# Mutating an antibody Fv against a bacterial HNH endonuclease

Target, a bacterial HNH endonuclease: MSNFDNQQVKRVSEFVQKYMRDNKIDKMSADECAEILASNGILSNTVGPKPGFNFRQMLRDGRDGIIDLVDGAYQVRPKAKWIIFNNPNKKTSP

Starting Fv (heavy H: and light L:, each numbered sequentially): VH: EVQLLESGGGLVQPGGSLRLSCAASGFTFSDYDMAWVRQAPGKGLEWVSLLDGDTGKAYYADSVKGRFTISRDNSKNTLFLQMNRLRVEDTAVYFCVRGDEENPGVFDLWGRGTLVTVSS VL: DIQMTQSPSTLSASVGDRVTMTCRASQTISNNLAWYQQKPGKAPKLLIYQADILESGIPSRFSGSGSGTEFTLTISSLQPDDVATYYCQQYYSPPTFGLGTKVEIK

This is the structural model for those sequences.
């Protein structure tokens, strides 16, 4: 059971993707995403050994299939740090 | 061949300063959080400081805040701990440690440690 | 700060015995617990993280369990190589360690 639900995942995904589009950012680290989410009141960032704990937990729960995965989330290999890509599944028409 | 090697420990008087170094090899140093954990002689383990590998922000235990500074030089694969205004209670073996990529705060690689003795 | 209390402080057992040691957190930490083994004169070595996930290269006789505030490290069949002090550590907040359980052979 996750401490998060799919409504929260959707809110987080929409915010991070909009932030990257508006600022012309191709990708962000998980901890960078956590910082903007906290500064905008979307996901708190005050627990853990360092800031970013809640967002990293959401990513792990999404990988494990307990909740939806945050849009654009990517791990190059098992246990690697997470990267969030700007619209990685976006299809473009010629 | 993945390893961490500390140096710079020694005997110093209370109020003095010391700079520890930790040479990293066998992994992509710049990708990892790095930290220092210390162990007083015959005692348990105490986390001292953590340096975020992504943001470069530093975090400190309350017992060392304002006196110790963690830093890194990625071009030399080296982590540092500048220790100022040392106290007798700072006497410990200081371990350089690497944070687990996915689980920050889990220390999956440890150096052999370097002894700092603060004594008049 | 989250305090970690380990028991017993010293544990003596025979080769082949099943041994268990416990770790209690002063508040819930969910599964954010690691176990380390430290032999005399050596650095600690990570055994288990997320309370029950065995680190790569660690013998399968080691296992962890628990969640919330109570956690257990088990060695299914004690070997001479397992003589060490074992530390638990939480990472739900700034890391803190227990005081250790020293395991000895009778």

All structures and binding changes below were predicted by a computational model, not observed experimentally.

## Candidate 1

Predicted binding after H:Y59→L and L:Y91→L was about unchanged, so the starting Fv remained the working design. In CDR-H2, H:L59 kept the tyrosine's packing against target K50 but lost P51. In CDR-L3, H:L91's absence of effect could not be assumed: the light-chain leucine settled against target F53, which the tyrosine had only grazed, possibly offsetting that loss.

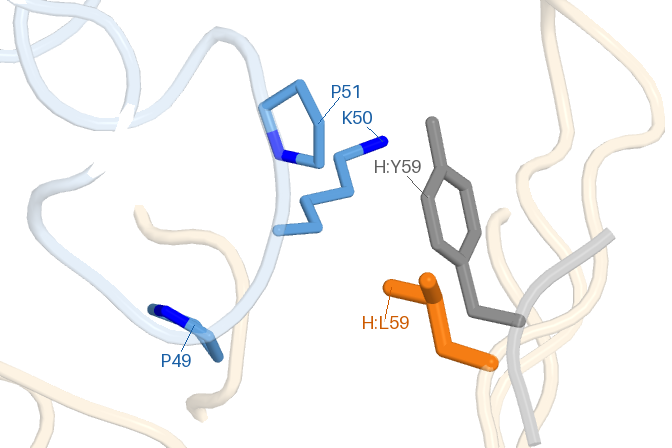
H:Y59→L beside target P49, K50 and P51, with the old side chain gray, the new orange and target residues blue. These views use one predicted model apiece and draw its polar contacts as dashes; the discussion ignores those that don't recur across predictions.

## Candidate 2

The computed outcome for H:E102→S and L:P94→Y, compared with the working design, was a loss. In CDR-H3, H:E102 had formed a salt bridge with target R63, hydrogen-bonded to Q75 and packed against R60 and K79. Serine lacks that charge and reach, but no reliable structure emerged to explain either mutation.

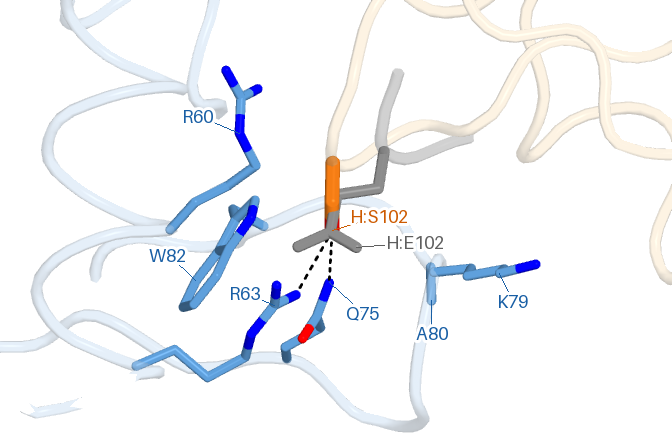
H:E102→S with target R60, R63, Q75 and K79.

## Candidate 3

The modelled effect of H:D52→Q and H:D54→H on binding was a large reduction. These CDR-H2 aspartates had paired with target K50 and K81, respectively. Removing both charges was a plausible cause, although the new complex could not be placed with confidence.

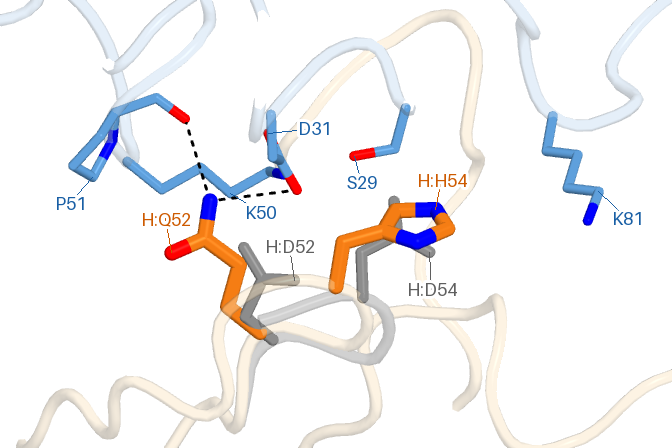
H:D52→Q and H:D54→H near target S29, D31, K50 and K81.

## Candidate 4

With H:Y32→L and L:Y49→L, the complex was expected to be about as stable as before. H:32 stayed at the fringe of the interface. Framework residue L:49 lost its hydrogen bond and packing with target K79, suggesting that these were dispensable.

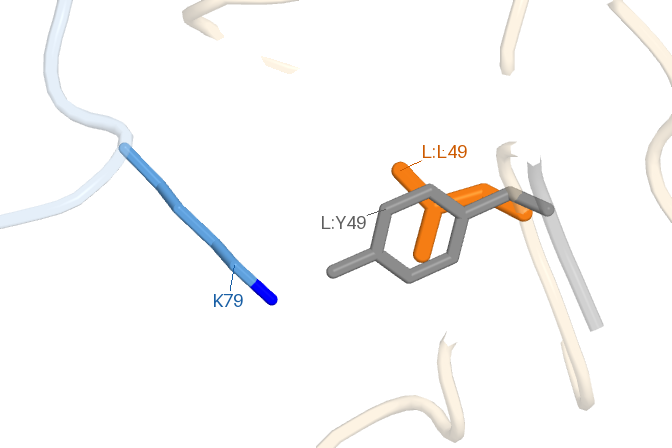
L:Y49→L beside target K79.

## Candidate 5

As a result of H:D54→Y and H:E102→M, predicted affinity decreased. Neither uncharged replacement could reproduce the original salt bridges to target K81 and R63. The binding geometry was too uncertain to test that explanation.

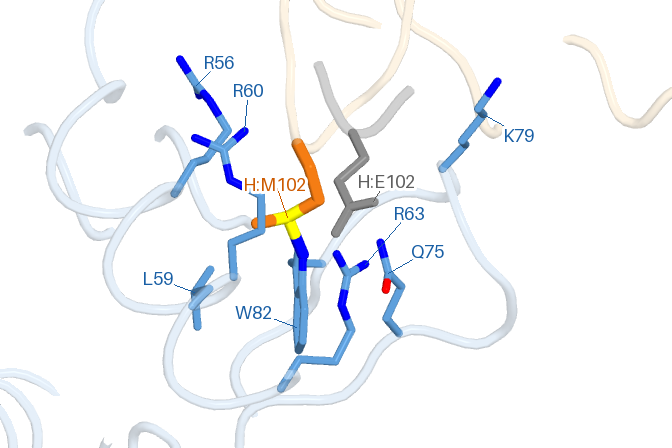
H:E102→M among target R60, R63, Q75 and W82.

## Candidate 6

Binding after H:D100→Q and H:N103→E was predicted to improve, and both CDR-H3 mutations entered the working design. H:N103 had only brushed target R60, whereas the longer, negative glutamate formed salt bridges with R56 and R60 and packed against F53 and R60. H:Q100 made fuller contact with target K79. Either mutation could have supplied the gain.

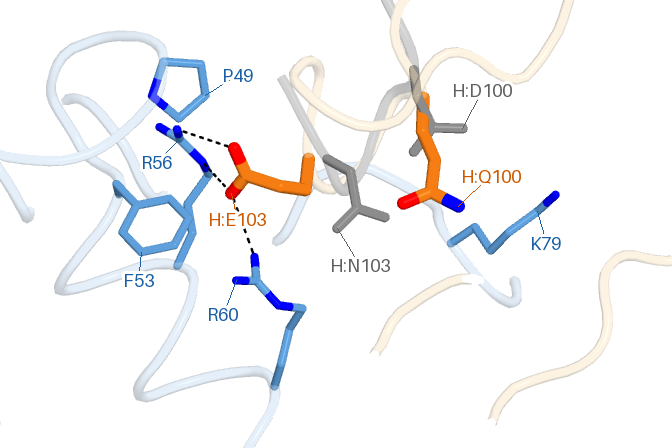
H:N103→E and H:D100→Q with target F53, R56, R60 and K79.

## Candidate 7

Against the new working design, the computed outcome for H:D33→W and H:G105→M was a large loss. In CDR-H1, tryptophan replaced a salt bridge to target K50 with packing alone. H:M105 reached target P49, while L:P95 lost its packing there and H:P104 left target K50. Lost charge and crowding may both have contributed.

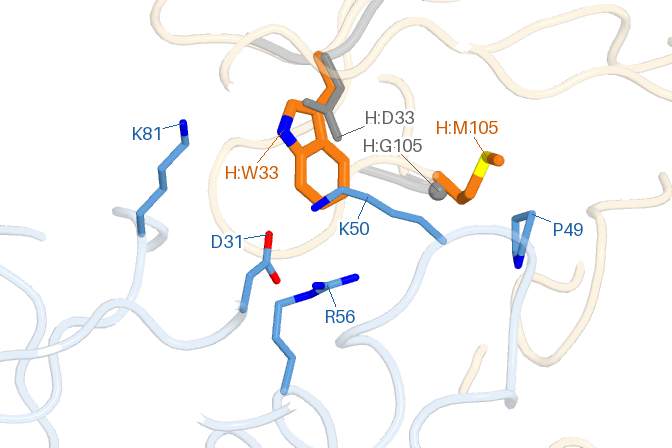
H:D33→W and H:G105→M near target P49 and K50.

## Candidate 8

The predicted effect of H:E101→L and L:Y92→L was a reduction in binding. H:L101 lay against target A80 and K81 but could not keep the glutamate's salt bridge to R77. L:L92 still touched target F53 but lost the backbone hydrogen bond with G48. Nonpolar contact apparently did not make up for these polar links.

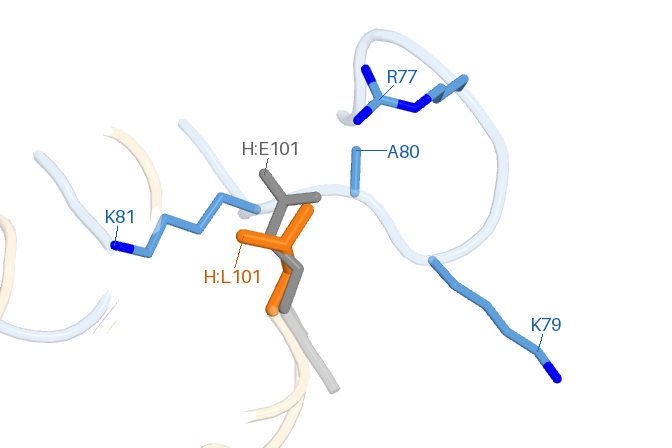
H:E101→L beside target R77, A80 and K81.

## Candidate 9

With H:D54→E and L:S93→G, the complex was expected to be more stable, and both mutations were carried forward. H:54 traded a salt bridge with target K81 for a hydrogen bond to S29, close to the target's acidic D31 and E32. L:93 still only skimmed target G48 and P49, while H:D52 regained packing against K50. These mixed changes did not clearly explain the gain.

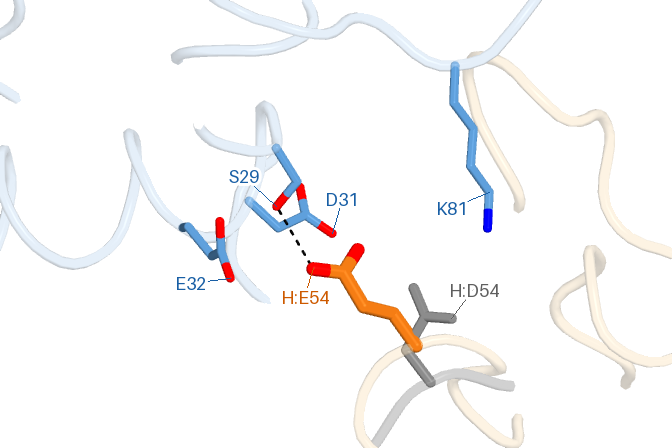
H:D54→E with target S29, D31, E32 and K81.

## Candidate 10

Following H:D52→S and H:G53→S, computed affinity fell sharply. H:S52 hydrogen-bonded to target D31 and K50, and H:S53 added a hydrogen bond to target K81. Although a like-charge contact with target D31 disappeared, so did the salt bridge and packing with K50, which probably mattered more.

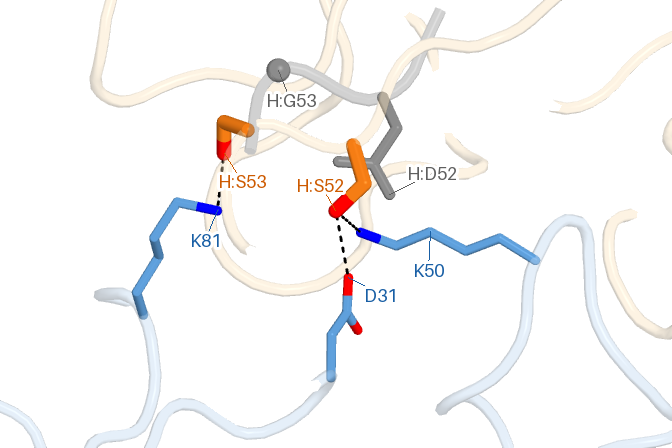
H:D52→S and H:G53→S near target D31, K50 and K81.

## Candidate 11

Modelled binding after H:E101→L and L:Y92→F was reduced. Phenylalanine preserved the backbone hydrogen bond with target G48 and the packing against F53, losing only V47. H:L101 again gave up target R77, making that salt bridge the suspect shared with candidate 8.

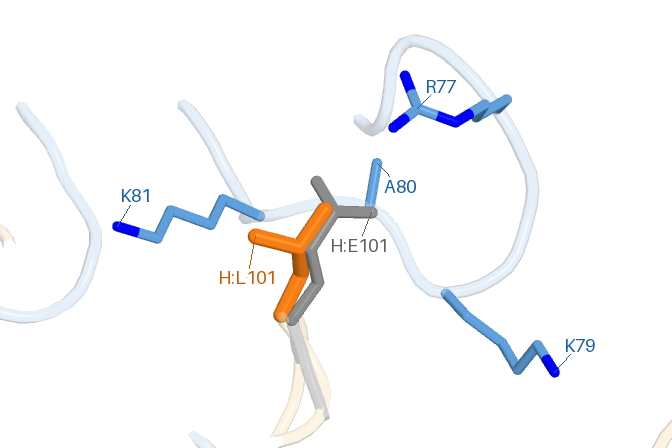
H:E101→L with target R77, K79, A80 and K81.

## Candidate 12

The predicted outcome for H:E103→R and the reversion L:G93→S was a large loss. Arginine still packed against target R60, but replaced the salt bridges with a positive charge beside R60 and R63, suggesting repulsion. L:93 remained peripheral, though its reversion could also have contributed.

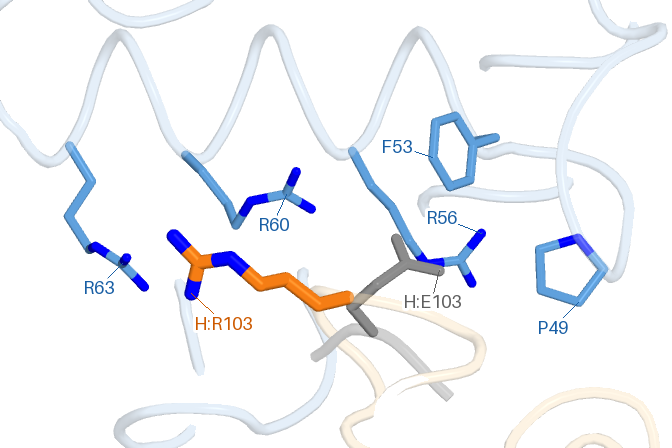
H:E103→R among target F53, R56, R60 and R63.

## Candidate 13

The computed effect of L:Y91→V and L:Y92→T was weaker binding. L:91 made little contact before or after. L:T92 kept target F53 but lost the packing against V47 and the backbone bond with G48. An aromatic ring at L:92 may have helped position that backbone, since phenylalanine had kept the bond and leucine had not.

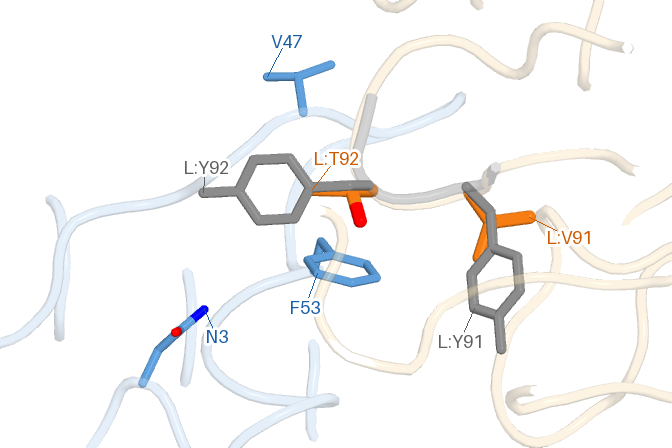
L:Y92→T and L:Y91→V near target N3, V47 and F53.

## Candidate 14

With H:D31→E and H:D52→S, the complex was expected to be far less stable. H:31 retained its hydrogen bond to target K81, made through the backbone. H:S52 again substituted hydrogen bonds for the salt bridge to target K50, the likelier source of the loss.

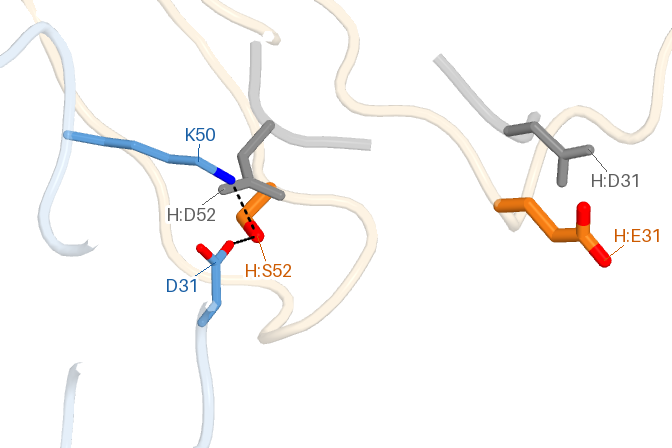
H:D52→S and H:D31→E with target D31 and K50.

## Candidate 15

As a result of H:D33→Y and L:N32→D, predicted affinity dropped steeply. In CDR-L1, L:D32 gained a salt bridge to target R60 but lost contact with F53 and Q57. H:Y33 hydrogen-bonded to target D31 and rested against K50, yet that lysine lost its salt bridges to both H:33 and H:D52, plausibly the greater cost.

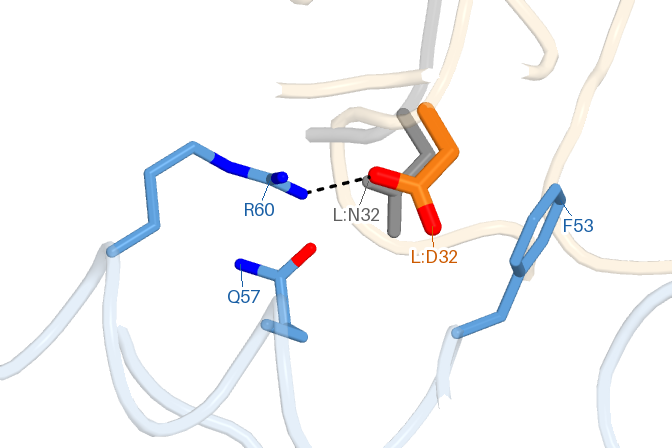
L:N32→D beside target F53, Q57 and R60.

## Candidate 16

Computed binding after H:D52→S and H:E102→D was greatly reduced. The shorter H:D102 kept the salt bridge to target R63 but lost hydrogen bonds to Q75 and the K79 backbone. H:S52 offered target K50 only a hydrogen bond. Every candidate carrying this serine had fared much worse, although none tested it alone.

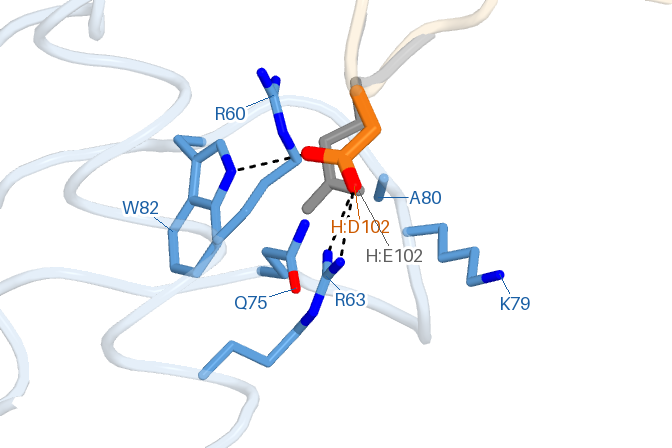
H:E102→D with target R63, Q75, K79 and W82.

## Candidate 17

The modelled outcome for H:E103→Y and L:S30→D was a wash, and neither was kept. Tyrosine packed against target R60 without the glutamate's salt bridges, while L:D30 only grazed target N3. Unless the two mutations offset each other, H:103 did not strictly need a negative charge.

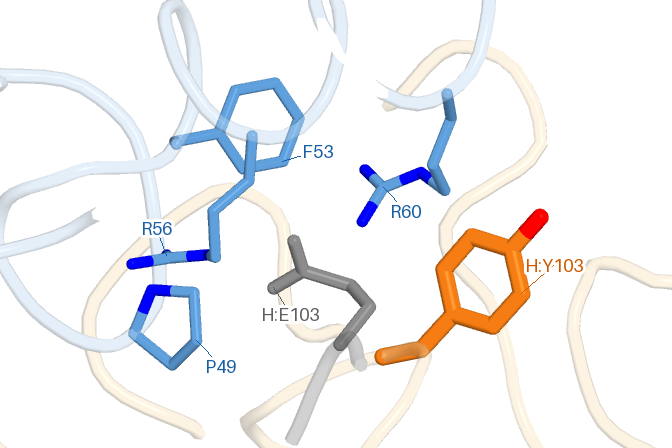
H:E103→Y near target F53, R56 and R60.

## Candidate 18

The predicted effect of H:D52→G and L:N32→F was a reduction in binding. Glycine left no side chain to pair with target K50. L:F32 packed against target F53 and Q57 but could not make the asparagine's hydrogen bonds to Q57 and R60. Either loss could have been responsible.

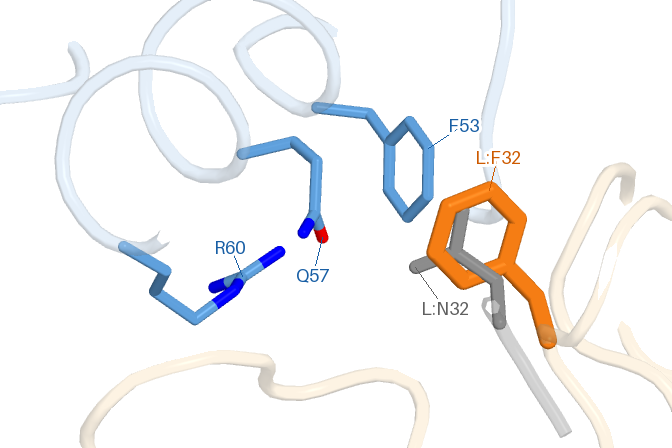
L:N32→F with target F53, Q57 and R60.

## Final design

Candidate 9 was the best overall, carrying H:D54→E, H:D100→Q, H:N103→E and L:S93→G. It was predicted to bind far better than the starting Fv, with a confidently modelled interface.

Final sequence: VH: EVQLLESGGGLVQPGGSLRLSCAASGFTFSDYDMAWVRQAPGKGLEWVSLLDGETGKAYYADSVKGRFTISRDNSKNTLFLQMNRLRVEDTAVYFCVRGQEEEPGVFDLWGRGTLVTVSS VL: DIQMTQSPSTLSASVGDRVTMTCRASQTISNNLAWYQQKPGKAPKLLIYQADILESGIPSRFSGSGSGTEFTLTISSLQPDDVATYYCQQYYGPPTFGLGTKVEIK

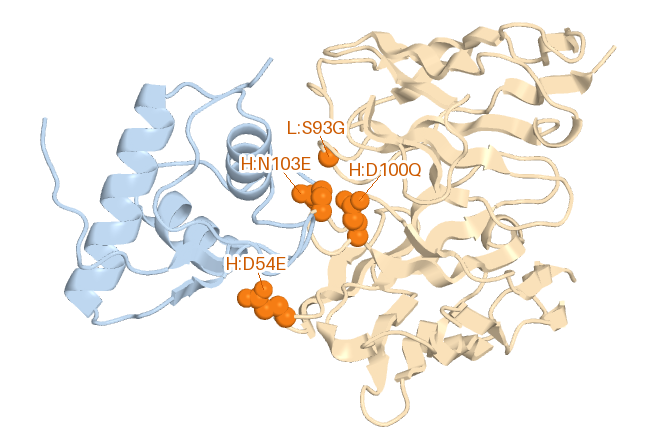
The whole final complex, with the target pale blue, the binder pale orange and side chains differing from the start as orange spheres.

## What the predictions favored

The predictions favored acidic heavy-chain loops facing the target's lysines and arginines, though paired mutations left each position's role an inference. Aspartates at H:33 and H:52 held target K50, while glutamates at H:101 and H:102 reached target R77 and R63. H:103 suited glutamate and apparently tolerated tyrosine against target R60. H:Q100, H:E54 and L:G93 accompanied gains without being isolated.

On the light chain, the preferred residues were an aromatic at L:92, beside target G48 and F53, and a hydrogen-bonding asparagine at L:32. The changes to avoid were removing the acids around target K50, adding bulk at H:33, shortening or neutralizing H:E102, neutralizing H:E101 and placing a positive charge at H:103.